An antibody Fv against 4a-hydroxytetrahydrobiopterin dehydratase

The starting design is an antibody Fv that lies across a mostly helical face of 4a-hydroxytetrahydrobiopterin dehydratase from Bacteroidota.

Target: MAGNNRNHLWDHKETRLERTFVLPSFQASLDFVAAVGAIAEACNHHPFIAIDYRTVVLYSTTHDEGNVVTDLDHELAQKIDAAFAAVD

Starting design: VH: QVQLQQPGAELVQPGTSVRLSCKASGYTFTKDIMHWVKQRPGQGLEWIGEIIPSVGAANYNEKFKTKATLTVDKSSSTAYMQLSSLTSEDSAVYYCTRFNSYGNKRAYWGQGTLVTVSA VL: DIQMTQSPASLSASVGETVTITCRASGNVRKYFAWYQQKQGKSPQLLVYNTNKLADGVPSRFSGSESGTQYSLKINSLQPEDFGSYYCQHSLSTPPTFGSGTKLELK

Structure prediction before any mutation:
């Protein structure tokens, strides 16, 4: 459902949002993570980031609220998705 | 020291477009998000949208998604906003800003560009 | 979208008085709430972030507080430099939105 499908490309776990991204090269992974870093700093909200060659795994949760998903996590995920869509 | 340099004024005709510039200095342009805000005289402030300079991805306030287009030139550390199909409702001061969002304690604003749309 | 209802629209006060400006958010924005000061002909300047934290260089006579979805900016012992416009803003989600402003004028 479009109205109920916020951040539908992310796995919605009980305590966090997760998404795995596959990039065309290791350099592309690093460039994408640099963009994720800029987003996190601007939002003052930081995901877990793991880079395994061409695979980037991101988790987002709100620790201050007891490790639950909040609007902060959804906003972060939306911006990360926009950044990924822009990466060639 | 962070600075966001904007031209002071633009006088434009209805039905045309204008491109506003915002030159950033004093920080690494690609390490933050640039925002745009509209202020009409006697009215409040409205968030237009944001752009992620490292990748050029923009997110818009729904009210402005057909009015404004955000772009960047990374080589000159400059953000741009194009306003299309201008009407008198577009007459306002437009700010670029490293905006206080999500509890970020720092905010840096350009001096604003006064856009006047006149017949 | 979350709307910010700010009051009063204008306020006249004397130097040395204490004033309070309020905003009500149409939804729960928790601590992600800020106040800005705008002097005539200048861009907005951050005063308070995260509801009650003072931005760098802001005097301690300014304070922010919350009760539910209502947020307040209090200015103790007004000084001549405090006259100008004040705006509230939430920063929890997109779009961030602003109150309509309060013009604080010398009586």

VH I33, I52, V55 and A57 cover a nonpolar patch formed by target I39, A42, A82, A83 and A86, while VH E50 forms a salt bridge with target K79. VL Y32 and L92 meet target L72, and VL T94 hydrogen bonds to target E75. Numbering is sequential along each chain, with no antibody scheme applied. All structures and effects on binding are computed, not measured. Each round is compared with the parent sequence, the best design so far.

Round 1 combines VH I52P and S54R in CDR-H2, where I52 packs on target I39 and S54 grazes target A35. The pair is predicted to diminish binding greatly. No reliable pose emerges. Proline may distort the loop, or arginine may fit poorly among the target's alanines.

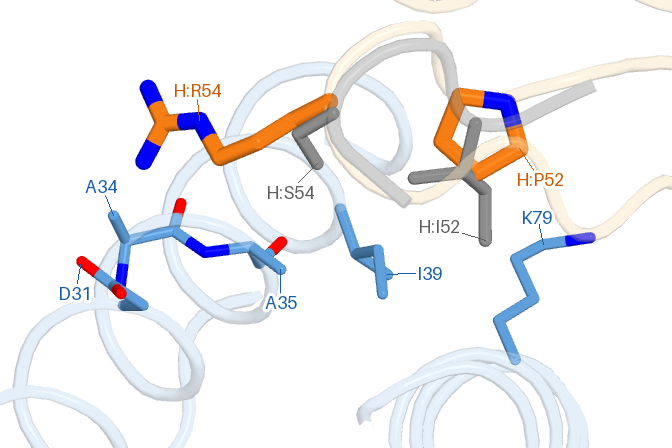
VH I52P and S54R overlaid on the parent's pose near target A35 and I39, with old side chains gray, new ones orange and target residues blue. The close-ups each come from a single predicted structure, whose polar contacts are dashed; the text follows the consensus of the predictions, so the two can differ.

Round 2 makes VH I52D alone, again replacing the side chain against target I39. Predicted binding falls sharply, and the Fv's placement is uncertain. Aspartate would put a charge on a nonpolar surface, and both variants at this position probably give up useful hydrophobic packing.

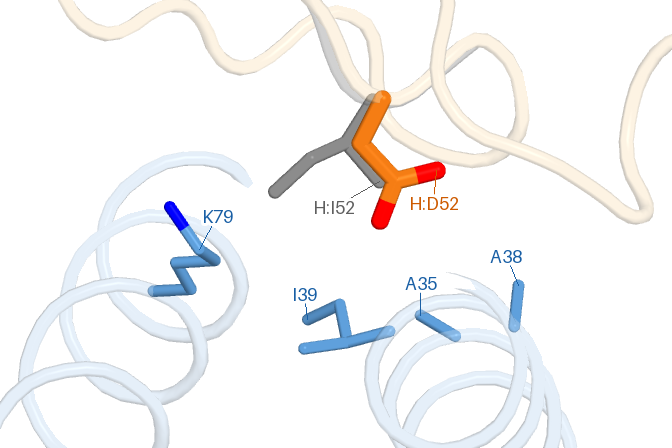
VH I52D overlaid on the parent's pose near target A35, A38 and I39.

Round 3 brings VL Y32R to CDR-L1, where the tyrosine rests on target L72. The edit is predicted to boost binding greatly and enters the parent sequence. Arginine keeps the L72 contact and hydrogen bonds to the backbone of target C43 and N44. It probably suits this helix end because exposed carbonyls there can accept its hydrogen bonds. VL R30 also gains packing on target T70 and L72, while VH Y102 leaves target C43 and L72.

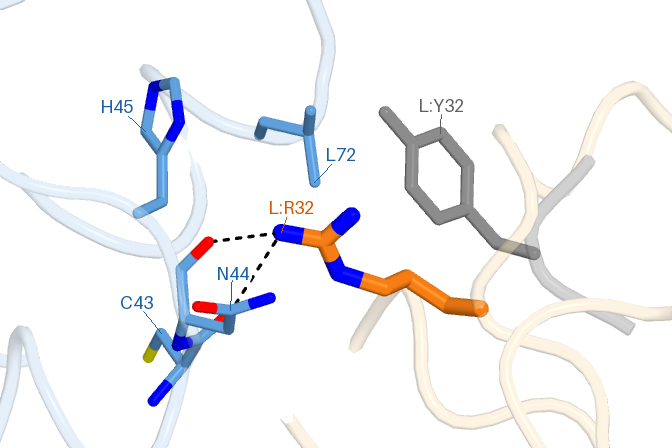
VL Y32R beside target C43, N44, H45 and L72.

Round 4 joins VH G103L, at a CDR-H3 glycine that brushes target N44, with VL R32G, at the arginine just introduced. Together they are predicted to diminish binding severely. The complex has no dependable pose. Losing the arginine's hydrogen bonds and packing is a likely cause, though leucine may also crowd the loop.

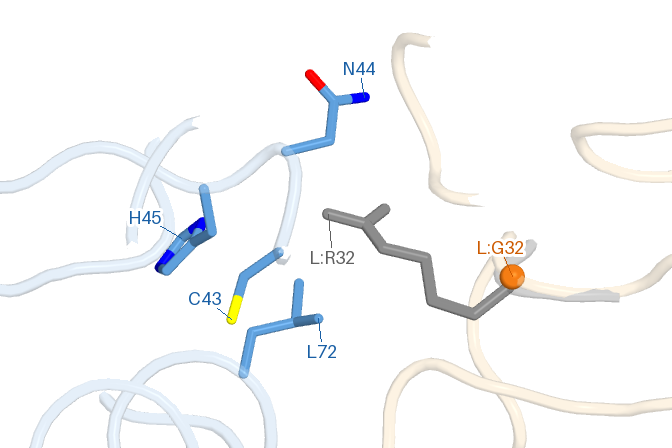
VL R32G overlaid on the parent's pose near target C43, N44 and L72.

In round 5, VH I33M replaces a contact with target A42, and VH E50K replaces the salt-bridge partner of target K79. A large loss of binding is predicted, with no convincing arrangement of the complex. Setting lysine against lysine could explain it, but the methionine's share is unknown.

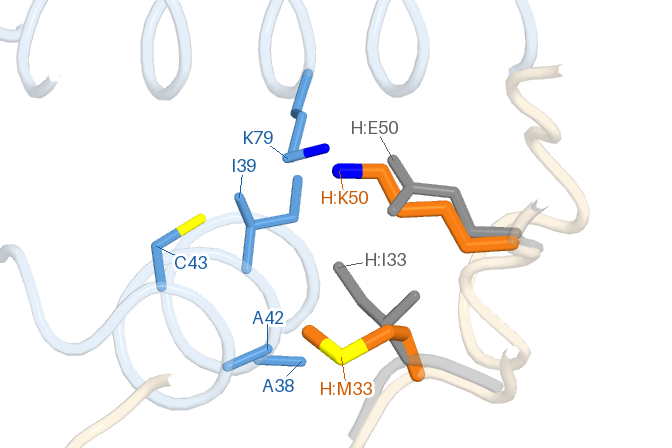
VH I33M and E50K overlaid on the parent's pose near target A42 and K79.

Round 6 makes VH V55Y, at a valine that packs on target A83 and A86. This is predicted to diminish binding. The tyrosine keeps both contacts, adds target F32, A35 and V87, and hydrogen bonds to the F32 backbone. The richer contacts do not explain the loss; perhaps the ring fits only with strain.

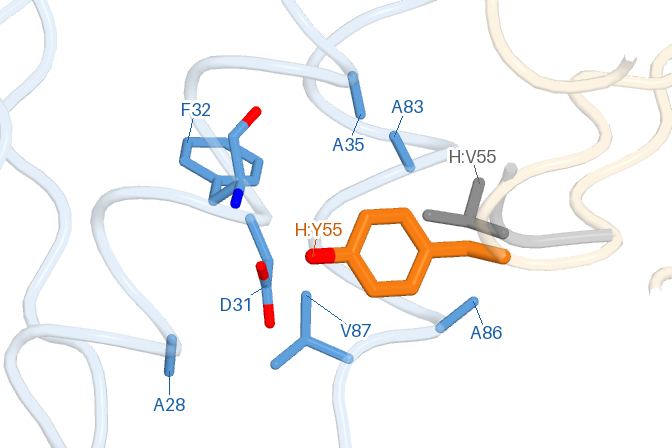
VH V55Y among target F32, A35, A83, A86 and V87.

Round 7 returns to the glycine near target N44 with VH G103S. Predicted binding drops, although serine gains a hydrogen bond to target E41. The loop may need a backbone shape that glycine adopts most easily, which would also fit the leucine variant.

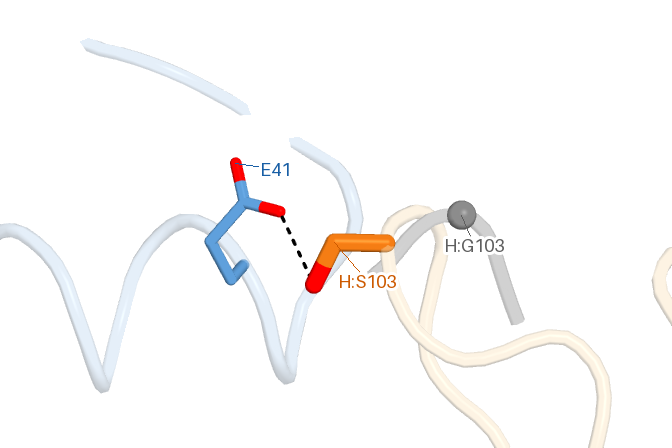
VH G103S near target E41, with the parent overlaid on the new pose.

Round 8 lengthens a CDR-H1 acid with VH D32E, where aspartate lightly touches target A38 and A42. The edit is predicted to diminish binding. Glutamate finds no lasting partner. VH V55 and S101 gain contacts with target A35 and E41, while VH A57 and VL L92 lose target A82 and D71, suggesting that the Fv shifts unfavorably.

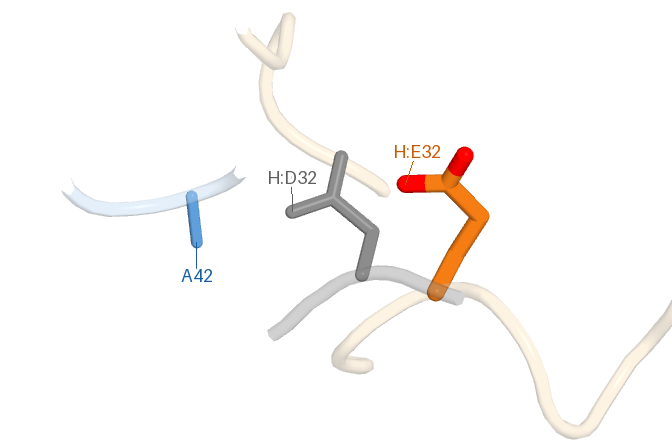
VH D32E near target A42.

Round 9 changes the same aspartate with VH D32Y and adds VH S101T, at a serine with no stable target contact. Computed binding weakens. Tyrosine makes no persistent contact, threonine packs on target E41, and the contacts with target A82 and D71 vanish again. The recurring pattern suggests that VH D32 helps position the Fv, though either edit could contribute.

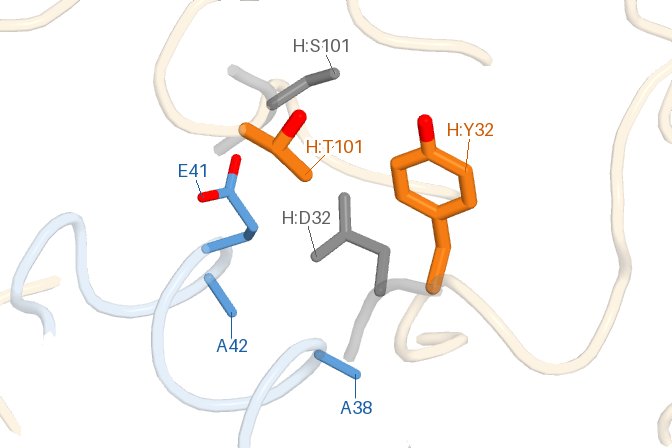
VH D32Y and S101T near target A38, E41 and A42.

Round 10 pairs VL R30S with L92E. R30 forms a salt bridge with target E65 and packs on target T70 and L72, while L92, in CDR-L3, lies against target D71 and L72. The pair is predicted to diminish binding greatly. Serine scarcely reaches E65, and glutamate keeps L72 but brings its charge close to D71. Lost contacts and repulsion may both matter.

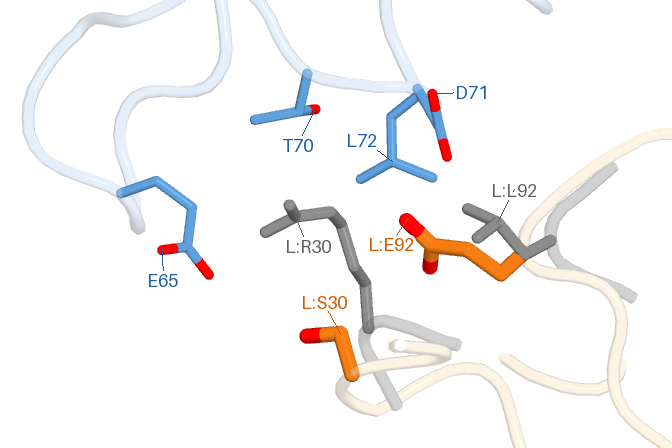
VL R30S and L92E near target E65, T70, D71 and L72.

Round 11 combines VH S54I, at the serine grazing target A35, with VH Y102A, at a tyrosine now packed on target E41. These edits are predicted to boost binding, and both join the parent sequence. Isoleucine packs on target A34 and A35, while alanine only skims target E41 and N44. Wider hydrophobic coverage and a less crowded CDR-H3 are both plausible reasons, and neither edit is tested alone.

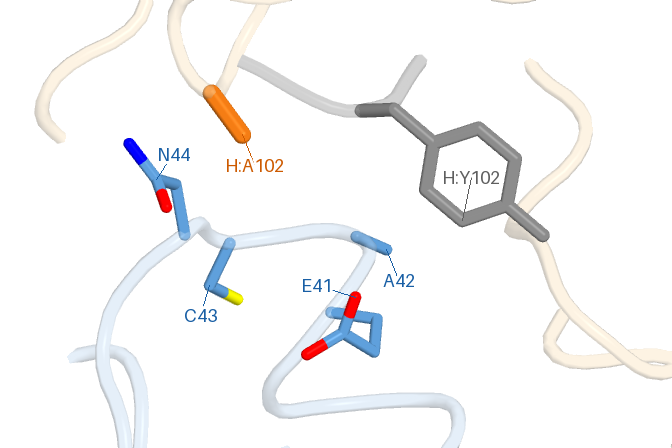
VH Y102A near target E41 and N44, with the parent overlaid on the new pose.

Round 12 makes VL L92F, at the leucine against target D71 and L72. Predicted binding falls steeply. Phenylalanine touches the same two residues, but VL R30 loses target L72. The larger ring may disturb the packing of its neighbors around that leucine.

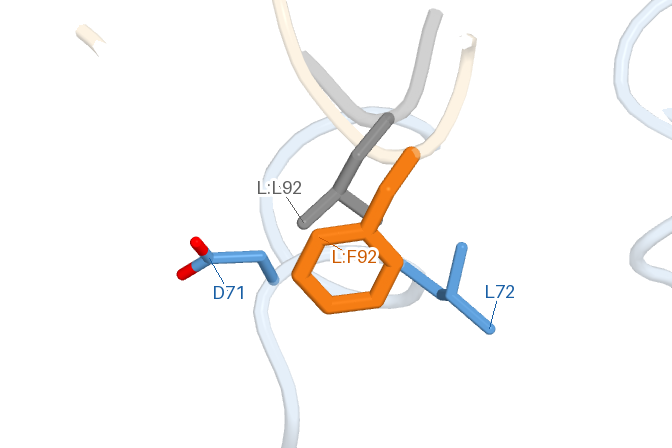
VL L92F against target D71 and L72.

Round 13 couples VH S101T, where serine now brushes target A42, with VL R30Y, at the arginine spanning target E65, T70 and L72. Binding is predicted to stay about level, so the parent sequence stands. Threonine packs on A42 and hydrogen bonds to its backbone. Tyrosine covers all three of the arginine's partners without the salt bridge. That bridge may be dispensable, or the threonine may offset its loss.

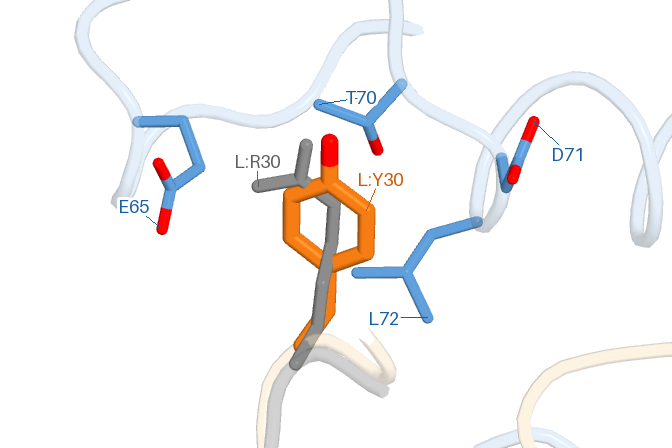
VL R30Y beside target E65, T70 and L72.

Round 14 makes VL F33L, at a residue with no steady target contact, along with VL L92F, at the leucine on target D71 and L72. The combination is predicted to diminish binding greatly. VL L33 makes no lasting contact either, and VL R30 again loses target L72 while gaining packing on target E65. Since L92F alone behaves similarly, it is the likely cause.

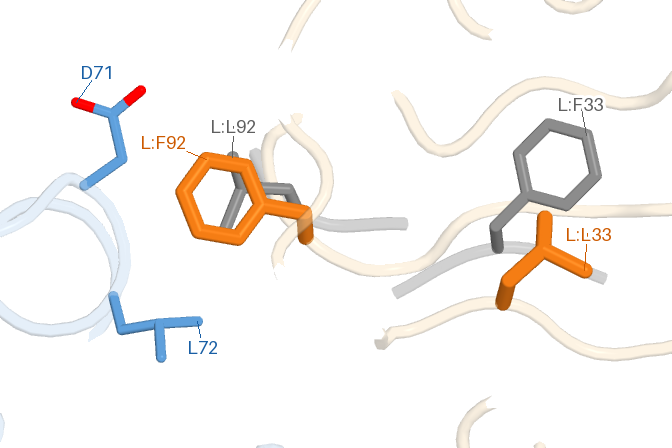
VL F33L and L92F, shown with target D71 and L72.

Round 15 makes VH K31S, at a lysine that just reaches target A38. Predicted binding is essentially unchanged, and the edit is not kept. Serine makes the same faint contact, suggesting that this side chain contributes little.

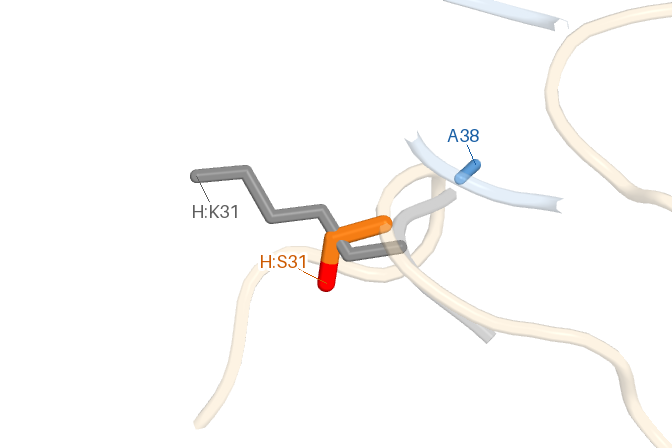
VH K31S near target A38.

The best design is that of round 11, carrying VL Y32R with VH S54I and Y102A. It has a confidently modelled interface and is predicted to bind far better than the starting design.

Final design: VH: QVQLQQPGAELVQPGTSVRLSCKASGYTFTKDIMHWVKQRPGQGLEWIGEIIPIVGAANYNEKFKTKATLTVDKSSSTAYMQLSSLTSEDSAVYYCTRFNSAGNKRAYWGQGTLVTVSA VL: DIQMTQSPASLSASVGETVTITCRASGNVRKRFAWYQQKQGKSPQLLVYNTNKLADGVPSRFSGSESGTQYSLKINSLQPEDFGSYYCQHSLSTPPTFGSGTKLELK

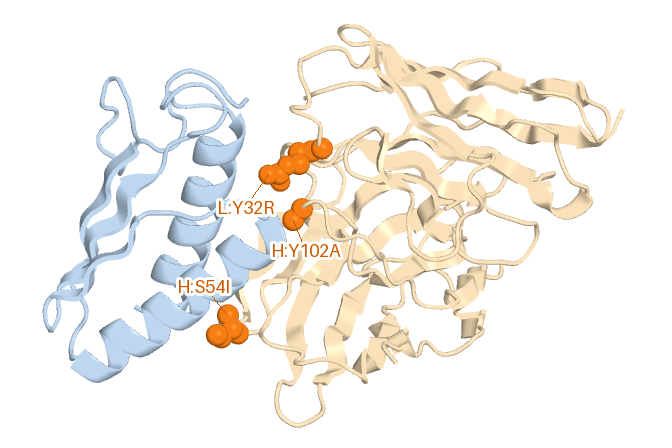
The final complex, with the target pale blue, the Fv pale orange and side chains that differ from the start as orange spheres.

On this target, the predictions favor aliphatic side chains over the nonpolar helical patch: VH I33 on target A42, VH I52 on target I39, VH V55 on target A83, A86 and V87, and probably VH I54 on target A34 and A35. Around target L72, they favor leucine at VL 92, a side chain large enough to pack at VL 30, and, most clearly, arginine at VL 32 to reach the backbone of target C43 and N44. The favored designs also keep VH E50 opposite target K79 and VL T94 bonded to target E75.

The predictions argue against charge or proline at VH 52, aromatic rings at VH 55 or VL 92, and replacing VH D32 or G103, however little these two touch the target. Like charges facing target K79 or D71 also look unfavorable, though each appears only alongside another edit. Extra contacts alone do not assure stronger predicted binding; a side chain seems to help when it complements the target and leaves the main packing intact.